# Mutating an antibody Fv against a Lactobacillus DNA-packaging protein

The target was a DNA-packaging protein from Lactobacillus, possibly a single domain of it: MSIDDLKTKVDDVALRRAQDFFKLPPGVDESIVKMDILAARRKIMGEVGEDLDSFYDDNPIFQAAVLLDAYTHYNNRDKDSTAMIFEHPAYKNDINALKDDYRVMLELYGPDVGNDDG

The starting antibody Fv, with heavy and light chains each numbered sequentially: VH: EVKLVESGGGLVKPGGSLKLSCAASGFSINSGLTSWVRQTPEKRLEWVVSINADGRTHYLDSVKGRFTVSRDNARNILYLQMTSLRSEDTAMYFCARRGLFKGPYGYISDVWGAGTSVTVSS VL: DVLMTQTPLSLPVSLGDQASISCRSSQTLQLSSGLSSLDWFLQKPGQSPKLLIYKISNRFSGVPDRFSGSGSGTDFTLKISRVEAEDLGVYYCFQQLLPPLTFGGGTKLEIK

The predicted pose of the binder on its target:
């Protein structure tokens, strides 16, 4: 998926993965879960980098970080107070691993300046 | 159609120089990672040098300081200037475009020329 | 440098046989975030190399489904479920994650 696709589209595979992670029955809260996935992707990619299309494809650490962030927002949506959103140490480690690899790949390949008409 | 065409190979004596050209059509030479790959007479493949869209280069250690990659983006040509040539530089030299990330054909590309032969012999 | 070791160097087969080619890297081809990649090329006589498999297990456009790739870390395998005459040639594994980009030594698939 392109960076633009990751920011705007949640396919059935990603949705089912999130529903399984959240322990939700099929069909429950699908639009809310999709919204939380998209928000998590935008947050993480904004911190790591957006100049390498397909960098995040089949990346298990990116997938894990997205699920954790999306679940945190899903699970805390109805909090009645100013409850703090807690970050997991594993989430921080995942973001740092993504940043390290992104930097290495950006130096080697540079931004691909291809176009969208393909 | 997407195409790479190498030229400039030939017979040269040890210590000599040669400049190879790679003309690209159907895509911009500076749109991703473009490389020179050589194949020895023993059929071993070596990634000689690459240049990315930002102009950063990575050379095979054995050619560092002797070979220089450059490109003319206006003419859509990649060059390989070879100097201080040795017998072990004898090979078929391919120009190749191979990406891990998005390119003109979506997220994966594989474009190779037919190669140009370089022979370094007394 | 990442050394890519292929076995066997020569693989004689009969048409219709299964074939299996191994590639071992001297370093893991999985980066800190889990980014991983290993490619397979086929070079037929008189031709340039052609991509078969990218990112370990993905068939490139036009590649028959009798080709499959697998593996992780340092150990990778290319399998051909039923060898056809058009599959004969030299197979190379290739890594493009760690400069310098490196190929395996090649495996020649040939008729017994």
């Amino acid at each position: 998926m392109s960076i633009d696709d990751l920011k705007t589209k949640v396919d059935d595979v990603a949705l089912r993965r999130a529903q399984d992670f959240f322990k939700l029955p099929p069909g429950v809260d699908e639009s809310i879960v999709k919204m939380d996935i998209l928000a998590a992707r935008r947050k993480i990619m904004g911190e790591v980098g957006e100049d390498l299309d397909s960098f995040y494809d089949d990346n298990p650490i990116f997938q894990a970080a997205v699920l954790l962030d999306a679940y945190t927002h899903y699970n805390n949506r109805d909090k009645d107070s100013t409850a703090m959103i807690f970050e997991h140490p594993a989430y921080k480690n995942d973001i740092n691993a993504l940043k390290d690899d992104y930097r290495v790949m950006l130096e080697l390949y540079g931004p691909d300046v291809g176009n969208d008409d393909g | 159609e997407v195409k790479l065409v190498e030229s400039g190979g030939g017979l040269v004596k040890p210590g000599g120089s040669l400049k190879l050209s790679c003309a690209a059509s159907g895509f911009s030479i500076n749109s991703g990672l473009t490389s020179w790959v050589r194949q020895t007479p023993e059929k071993r493949l070596e990634w000689v040098v690459s240049i990315n869209a930002d102009g950063r280069t990575h050379y095979l250690d054995s050619v560092k300081g002797r070979f220089t990659v450059s490109r003319d983006n206006a003419r859509n040509i990649l060059y390989l200037q070879m100097t201080s040539l040795r017998s072990e530089d004898t090979a078929m030299y391919f120009c190749a475009r191979r990406g891990l990330f998005k390119g003109p054909y979506g997220y994966i590309s594989d474009v190779w020329g037919a190669g140009t032969s370089v022979t370094v012999s007394s | 440098d990442v050394l890519m070791t292929q076995t066997p160097l020569s693989l004689p087969v009969s048409l219709g046989d299964q074939a299996s080619i191994s590639c071992r890297s001297s370093q893991t081809l999985q980066l800190s975030s889990g980014l991983s990649s290993l490619d397979w090329f086929l070079q037929k006589p008189g031709q340039s190399p052609k991509l078969l498999i990218y990112k370990i297990s993905n068939r490139f456009s036009g590649v028959p489904d009798r080709f499959s790739g697998s593996g992780s870390g340092t150990d990778f395998t290319l399998k051909i479920s039923r060898v056809e005459a058009e599959d004969l040639g030299v197979y190379y594994c290739f890594q493009q994650l760690l400069p310098p980009l490196t190929f395996g030594g090649g495996t020649k698939l040939e008729i017994k």

All structures and binding outcomes described here came from a structure prediction model, and none was measured.

Mutant 1. Heavy L100T scored below the starting design, which stayed the incumbent. The leucine, in CDR-H3, had rested against the target's Y109, and the mutant could not be placed on the target with confidence. Threonine is shorter and more polar, so it may have offered the tyrosine too little hydrophobic surface.

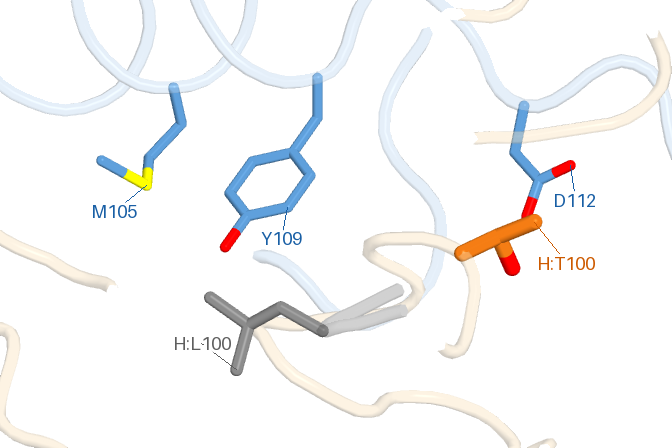
Heavy L100T overlaid on the incumbent's pose, with the old side chain in gray, the new one in orange, and target M105, Y109 and D112 in blue. Here and below, any dashes link polar atoms that lie close in one sampled model; the text counts only contacts that most of the models share.

Mutant 2. Light L31E was computed to be strongly unfavorable. This CDR-L1 leucine had lain against the target's D101 and M105, and no reliable binding mode emerged without it. A glutamate here would bring a negative charge up to an aspartate while taking a nonpolar partner away from a methionine, and either could account for the loss.

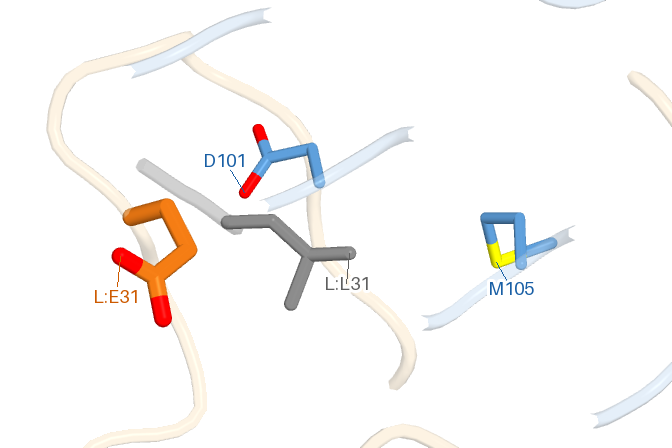
Light L31E with target D101 and M105.

Mutant 3. With heavy S31N/F101I and light L35K, the modelled interface deteriorated sharply. Heavy S31, in CDR-H1, had only grazed the target's V113, but heavy F101, in CDR-H3, had spread across target L52, S54, F55, M105 and Y109. Light L35, in CDR-L1, had shared target F55 and M105 with it. The mutant's placement was uncertain. Shrinking an aromatic residue and adding a charge on the same largely hydrophobic patch seem likely causes, though no single mutation can be blamed.

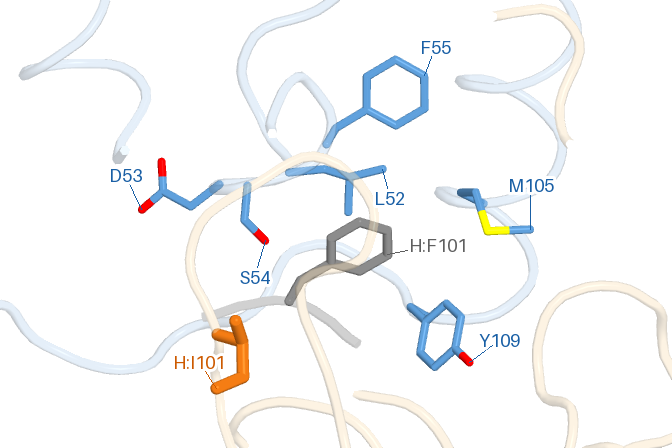
Heavy F101I overlaid on the incumbent's pose, with target L52, D53, S54, F55, M105 and Y109.

Mutant 4. Heavy S31N/F101Y with light L97H was disfavored by the calculation. Tyrosine kept a ring at heavy 101 but added a hydroxyl, while histidine replaced a CDR-L3 leucine that had touched the target's M105. Again the model settled on no dependable arrangement. Both changes made the surroundings of that methionine more polar, which may have hurt, but their effects cannot be separated from each other or from heavy S31N.

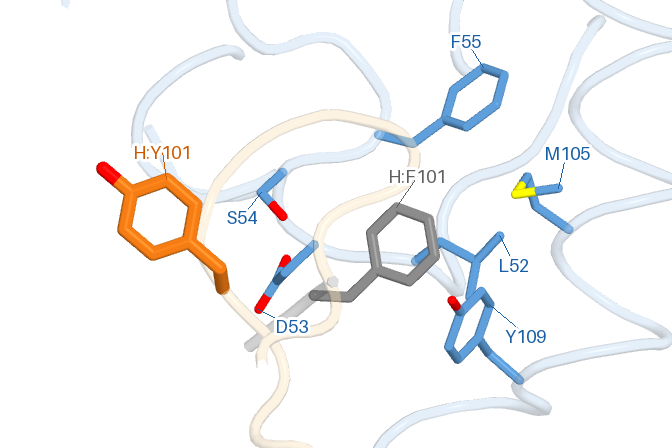
Heavy F101Y overlaid on the incumbent's pose, with target L52, D53, S54, F55, M105 and Y109.

Mutant 5. Heavy L33I scored below the incumbent. The CDR-H1 leucine had leaned on the target's Y109, and the isoleucine version gave no trustworthy complex. The two side chains match in size and are both hydrophobic, so shape is the likelier explanation: isoleucine branches closer to the backbone and may have fitted less well beside the ring.

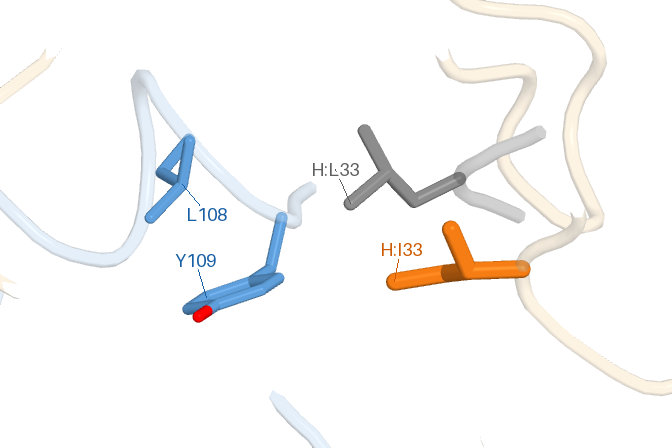
Heavy L33I with target L108 and Y109.

Mutant 6. Heavy L100F left the score essentially unchanged and was not carried forward. Where leucine had met the target's Y109, phenylalanine met target V113 instead, and light S33 picked up a contact with target I61. Taken with the threonine result, this suggests that heavy 100 tolerated a bulky hydrophobic residue better than a small polar one, with nothing gained from the extra size.

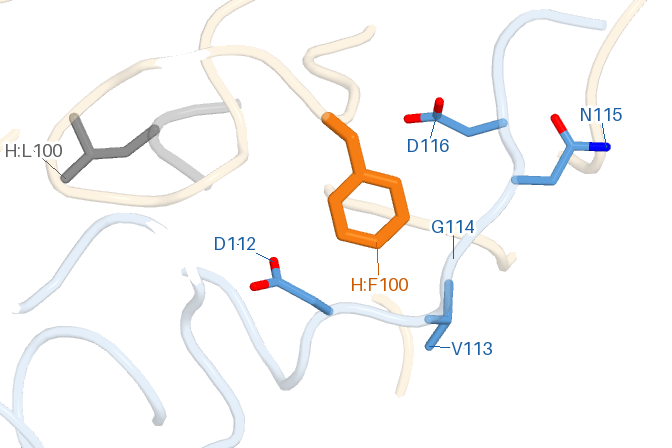
Heavy L100F, with the old binder overlaid on the new pose and target D112, V113, G114, N115 and D116 drawn.

Mutant 7. Heavy D54A was computed to be favorable and became the incumbent. The CDR-H2 aspartate had sat against the target's P111, which the alanine only brushed. Elsewhere, heavy K102 came up against target S54 and hydrogen-bonded to it through its own backbone. Proline offers a carboxylate no partner, and this stretch of the target is acidic, so shedding the charge plausibly mattered more than the diminished contact.

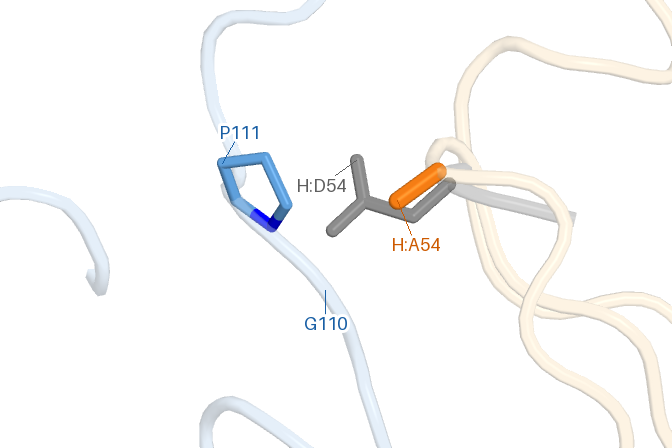
Heavy D54A with target G110 and P111.

Mutant 8. The modelled interface improved with light S32N, which took over as the incumbent. The CDR-L1 serine had hydrogen-bonded to the target's D101 through its backbone. Asparagine kept that bond, added side-chain hydrogen bonds to target D101 and the backbone of target A97, and nestled against both residues. Its longer amide seems well suited to bridging these neighboring turns of helix. The binder also moved: heavy N52 bonded to the backbone of target G110, heavy A54 settled onto target P111, and light L31 reached target V104. In exchange, heavy F101 left target L52, and light S33 gave up target L98 and its side-chain bond to target D101.

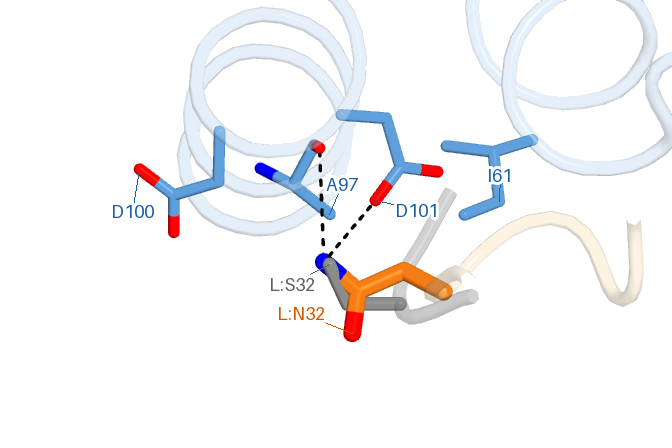
Light S32N with target I61, A97, D100 and D101.

Mutant 9. Heavy A53P/K102H/G106P was favored by the calculation, and all three mutations passed into the incumbent. Heavy 53, in CDR-H2, and heavy 106, in CDR-H3, made no consistent contact with the target before or after. Heavy K102 had by now formed a salt bridge with target D53, whereas the histidine merely skimmed target S54. As the binder repositioned, heavy R56 gained a hydrogen bond to the backbone of target P111, and heavy L33 and L100 both came away from target Y109. These contacts do not readily explain the gain. The prolines may have stiffened their loops in a useful shape, but none of the mutations was tested alone.

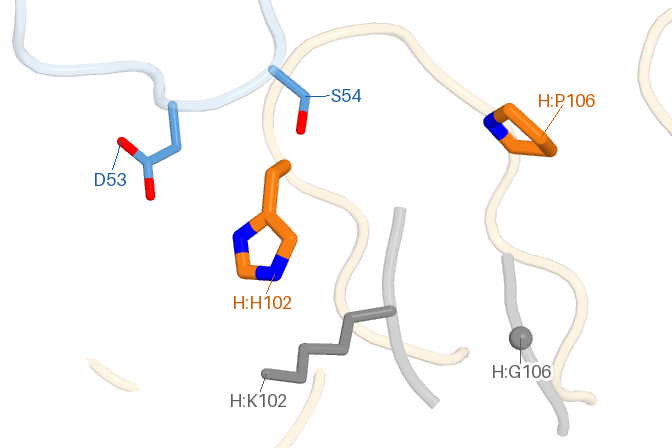
Heavy K102H/G106P, with the old binder overlaid on the new pose and target D53 and S54 drawn.

Mutant 10. Heavy N52R/Y105L with light L98F scored far below the incumbent. In CDR-H2, the arginine kept the asparagine's hydrogen bond to the backbone of target G110, added one to that of target L108, and lay along target L108, Y109 and G110. Heavy L105, in CDR-H3, found target M105 and Y109, where the tyrosine had made no lasting contact. Light F98, in CDR-L3, pressed on target V104, which the leucine had hardly reached, and heavy R56 met target D112. However, heavy L33 lost target L108, heavy A54 lost target P111, and light Q96 lost its side-chain bond to target Y109. The new contacts may have come at the cost of better ones, though the responsible mutation is unknown.

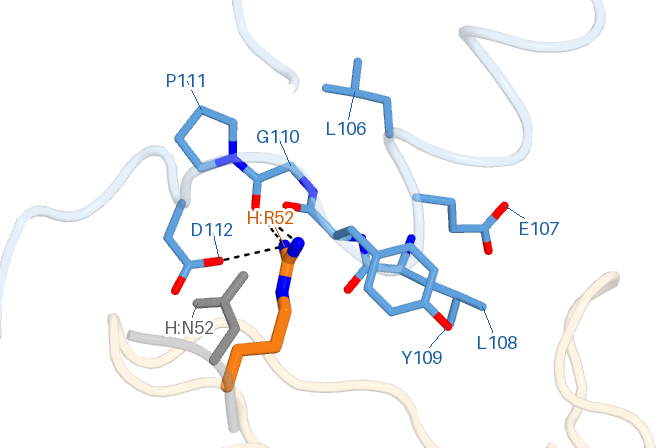
Heavy N52R with target L106, E107, L108, Y109, G110, P111 and D112.

Mutant 11. The calculation strongly disfavored heavy T57P with light S33D/L97V. Heavy T57, in CDR-H2, had been in slight contact with the target's N115. Light S33, in CDR-L1, had made a backbone hydrogen bond to target D101, and light L97 had rested on target V104. No convincing complex was predicted. Placing an aspartate beside target D101 invites repulsion, but the proline could also have distorted its loop, and the valine could have fallen short of its partner.

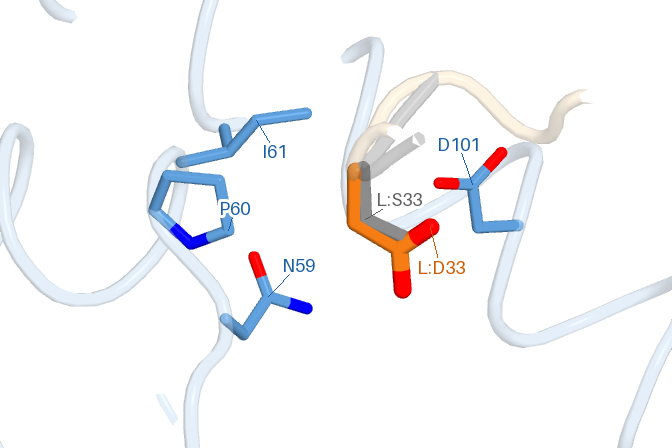
Light S33D with target N59, P60, I61 and D101.

Mutant 12. Heavy N52F was computed to be unfavorable. The phenylalanine lay against the target's Y109 but could not reproduce the asparagine's hydrogen bond to the backbone of target G110. Heavy R56 took up a bond to that backbone while losing its packing against target E107. Heavy L33 parted from target L108 and heavy A54 from target P111, just as in the mutant carrying arginine here. That shared pattern suggests a large residue at heavy 52 crowds its neighbors off the target.

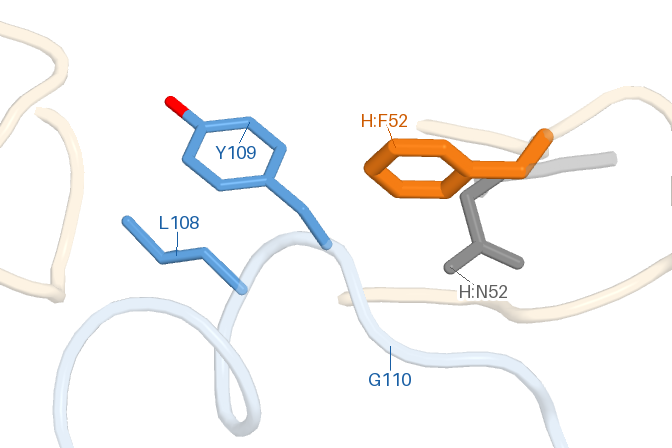
Heavy N52F with target L108, Y109 and G110.

Mutant 13. Light L31P caused a steep deterioration in the modelled interface. The leucine had been covering the target's D101, V104 and M105, and the mutant's position on the target was left unresolved. Proline has less reach and constrains the backbone, right beside the hydrogen bonds of light N32 and S33. Since glutamate also fared badly, the position appears to need a nonpolar side chain long enough to lie across the helix.

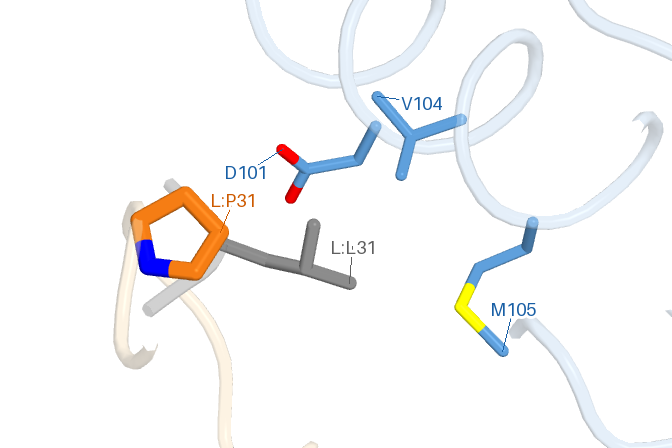
Light L31P overlaid on the incumbent's pose, with target D101, V104 and M105.

Mutant 14. Heavy P104V scored about level with the incumbent and was not kept. The CDR-H3 proline had made no persistent contact, whereas valine reached the target's M105 and Y109. Meanwhile, heavy L33 lost its hold on target L108. One hydrophobic gain may simply have offset a hydrophobic loss.

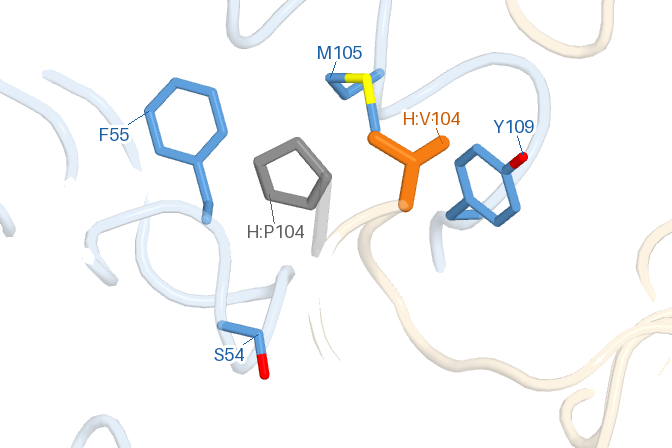
Heavy P104V with target S54, F55, M105 and Y109.

Mutant 15. Heavy H58A/Y105S with light L97D was heavily disfavored by the calculation. Heavy H58, in CDR-H2, had hydrogen-bonded to both the backbone and the side chain of the target's E107 while lying against target E107 and L108. Alanine can make neither bond. Light L97D put a charge where leucine had met target V104, and heavy Y105 had had no regular partner on the target. The model found no secure placement. The histidine and leucine losses are the natural suspects, but neither was isolated.

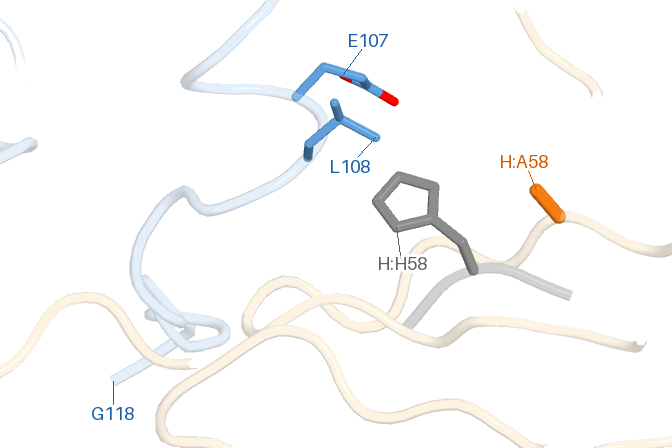
Heavy H58A with target E107, L108 and G118.

Mutant 16. Heavy T57A/P104Y with light Q96V scored far below the incumbent. In CDR-L3, valine preserved the glutamine's backbone hydrogen bond to the target's Y109 but could not supply the side-chain one. Heavy 57 lost its faint touch on target N115, and heavy Y104 only glanced off target S54 and D57. Heavy R56 also lost its bond to the backbone of target P111, heavy H58 its contact with target L108, and light L97 its contact with target V104. The missing glutamine amide may have loosened the interface, although either heavy mutation could have contributed.

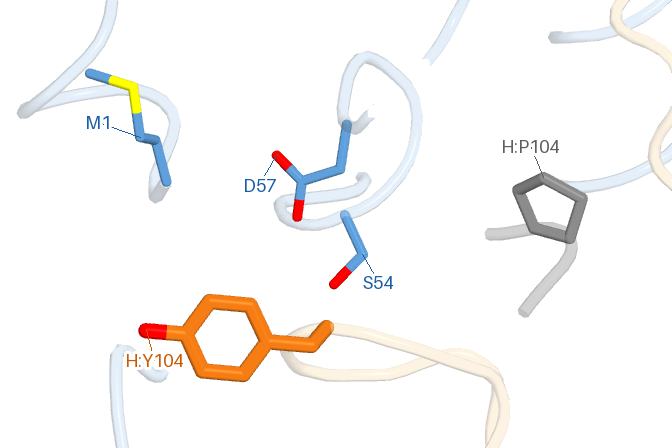
Heavy P104Y, with the old binder overlaid on the new pose and target M1, S54 and D57 drawn.

The best design overall was mutant 9, carrying heavy A53P/D54A/K102H/G106P and light S32N. It scored far above the starting design, and its interface was predicted with moderate confidence.

Its sequence: VH: EVKLVESGGGLVKPGGSLKLSCAASGFSINSGLTSWVRQTPEKRLEWVVSINPAGRTHYLDSVKGRFTVSRDNARNILYLQMTSLRSEDTAMYFCARRGLFHGPYPYISDVWGAGTSVTVSS VL: DVLMTQTPLSLPVSLGDQASISCRSSQTLQLNSGLSSLDWFLQKPGQSPKLLIYKISNRFSGVPDRFSGSGSGTDFTLKISRVEAEDLGVYYCFQQLLPPLTFGGGTKLEIK

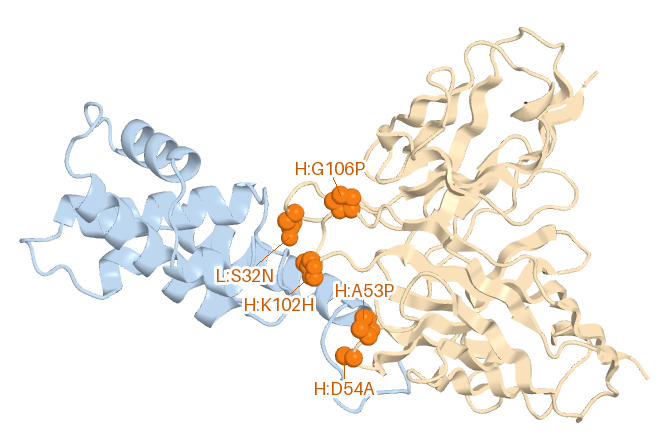
The final complex, with the target in pale blue, the binder in pale orange, and side chains that differ from the start as orange spheres.

The predictions favor a binder that follows the target's helical stretch from A97 to Y109 and continues onto the loop at G110 and P111. At the start of that stretch, they favor neutral hydrogen-bonding groups: an asparagine at light 32 bridging target A97 and D101, supported by the backbone of light S33. Along the middle, the best design met target V104, M105, L108 and Y109 with nonpolar side chains, from light L31, L97, P99 and L101 and heavy L33 and F101. Of these, leucine at light 31 and heavy 33 had direct support from single mutations.

At the far end, the predictions favor a compact polar residue at heavy 52 for the backbone of target G110, and a small uncharged one at heavy 54 beside target P111. Heavy R56 and H58 supplied hydrogen bonds around target E107, and light Q96 did so at target Y109. These seem worth keeping, though none was changed on its own. The prolines at heavy 53 and 106 and the histidine at heavy 102 were favored only as a set.

The calculations argue against acidic residues near target D101 or P111, bulk at heavy 52, proline at light 31 and a small polar residue at heavy 100. More tentatively, they argue against charged or polar groups facing target V104 and M105. Extra contacts brought no predicted benefit when established ones were lost along the way.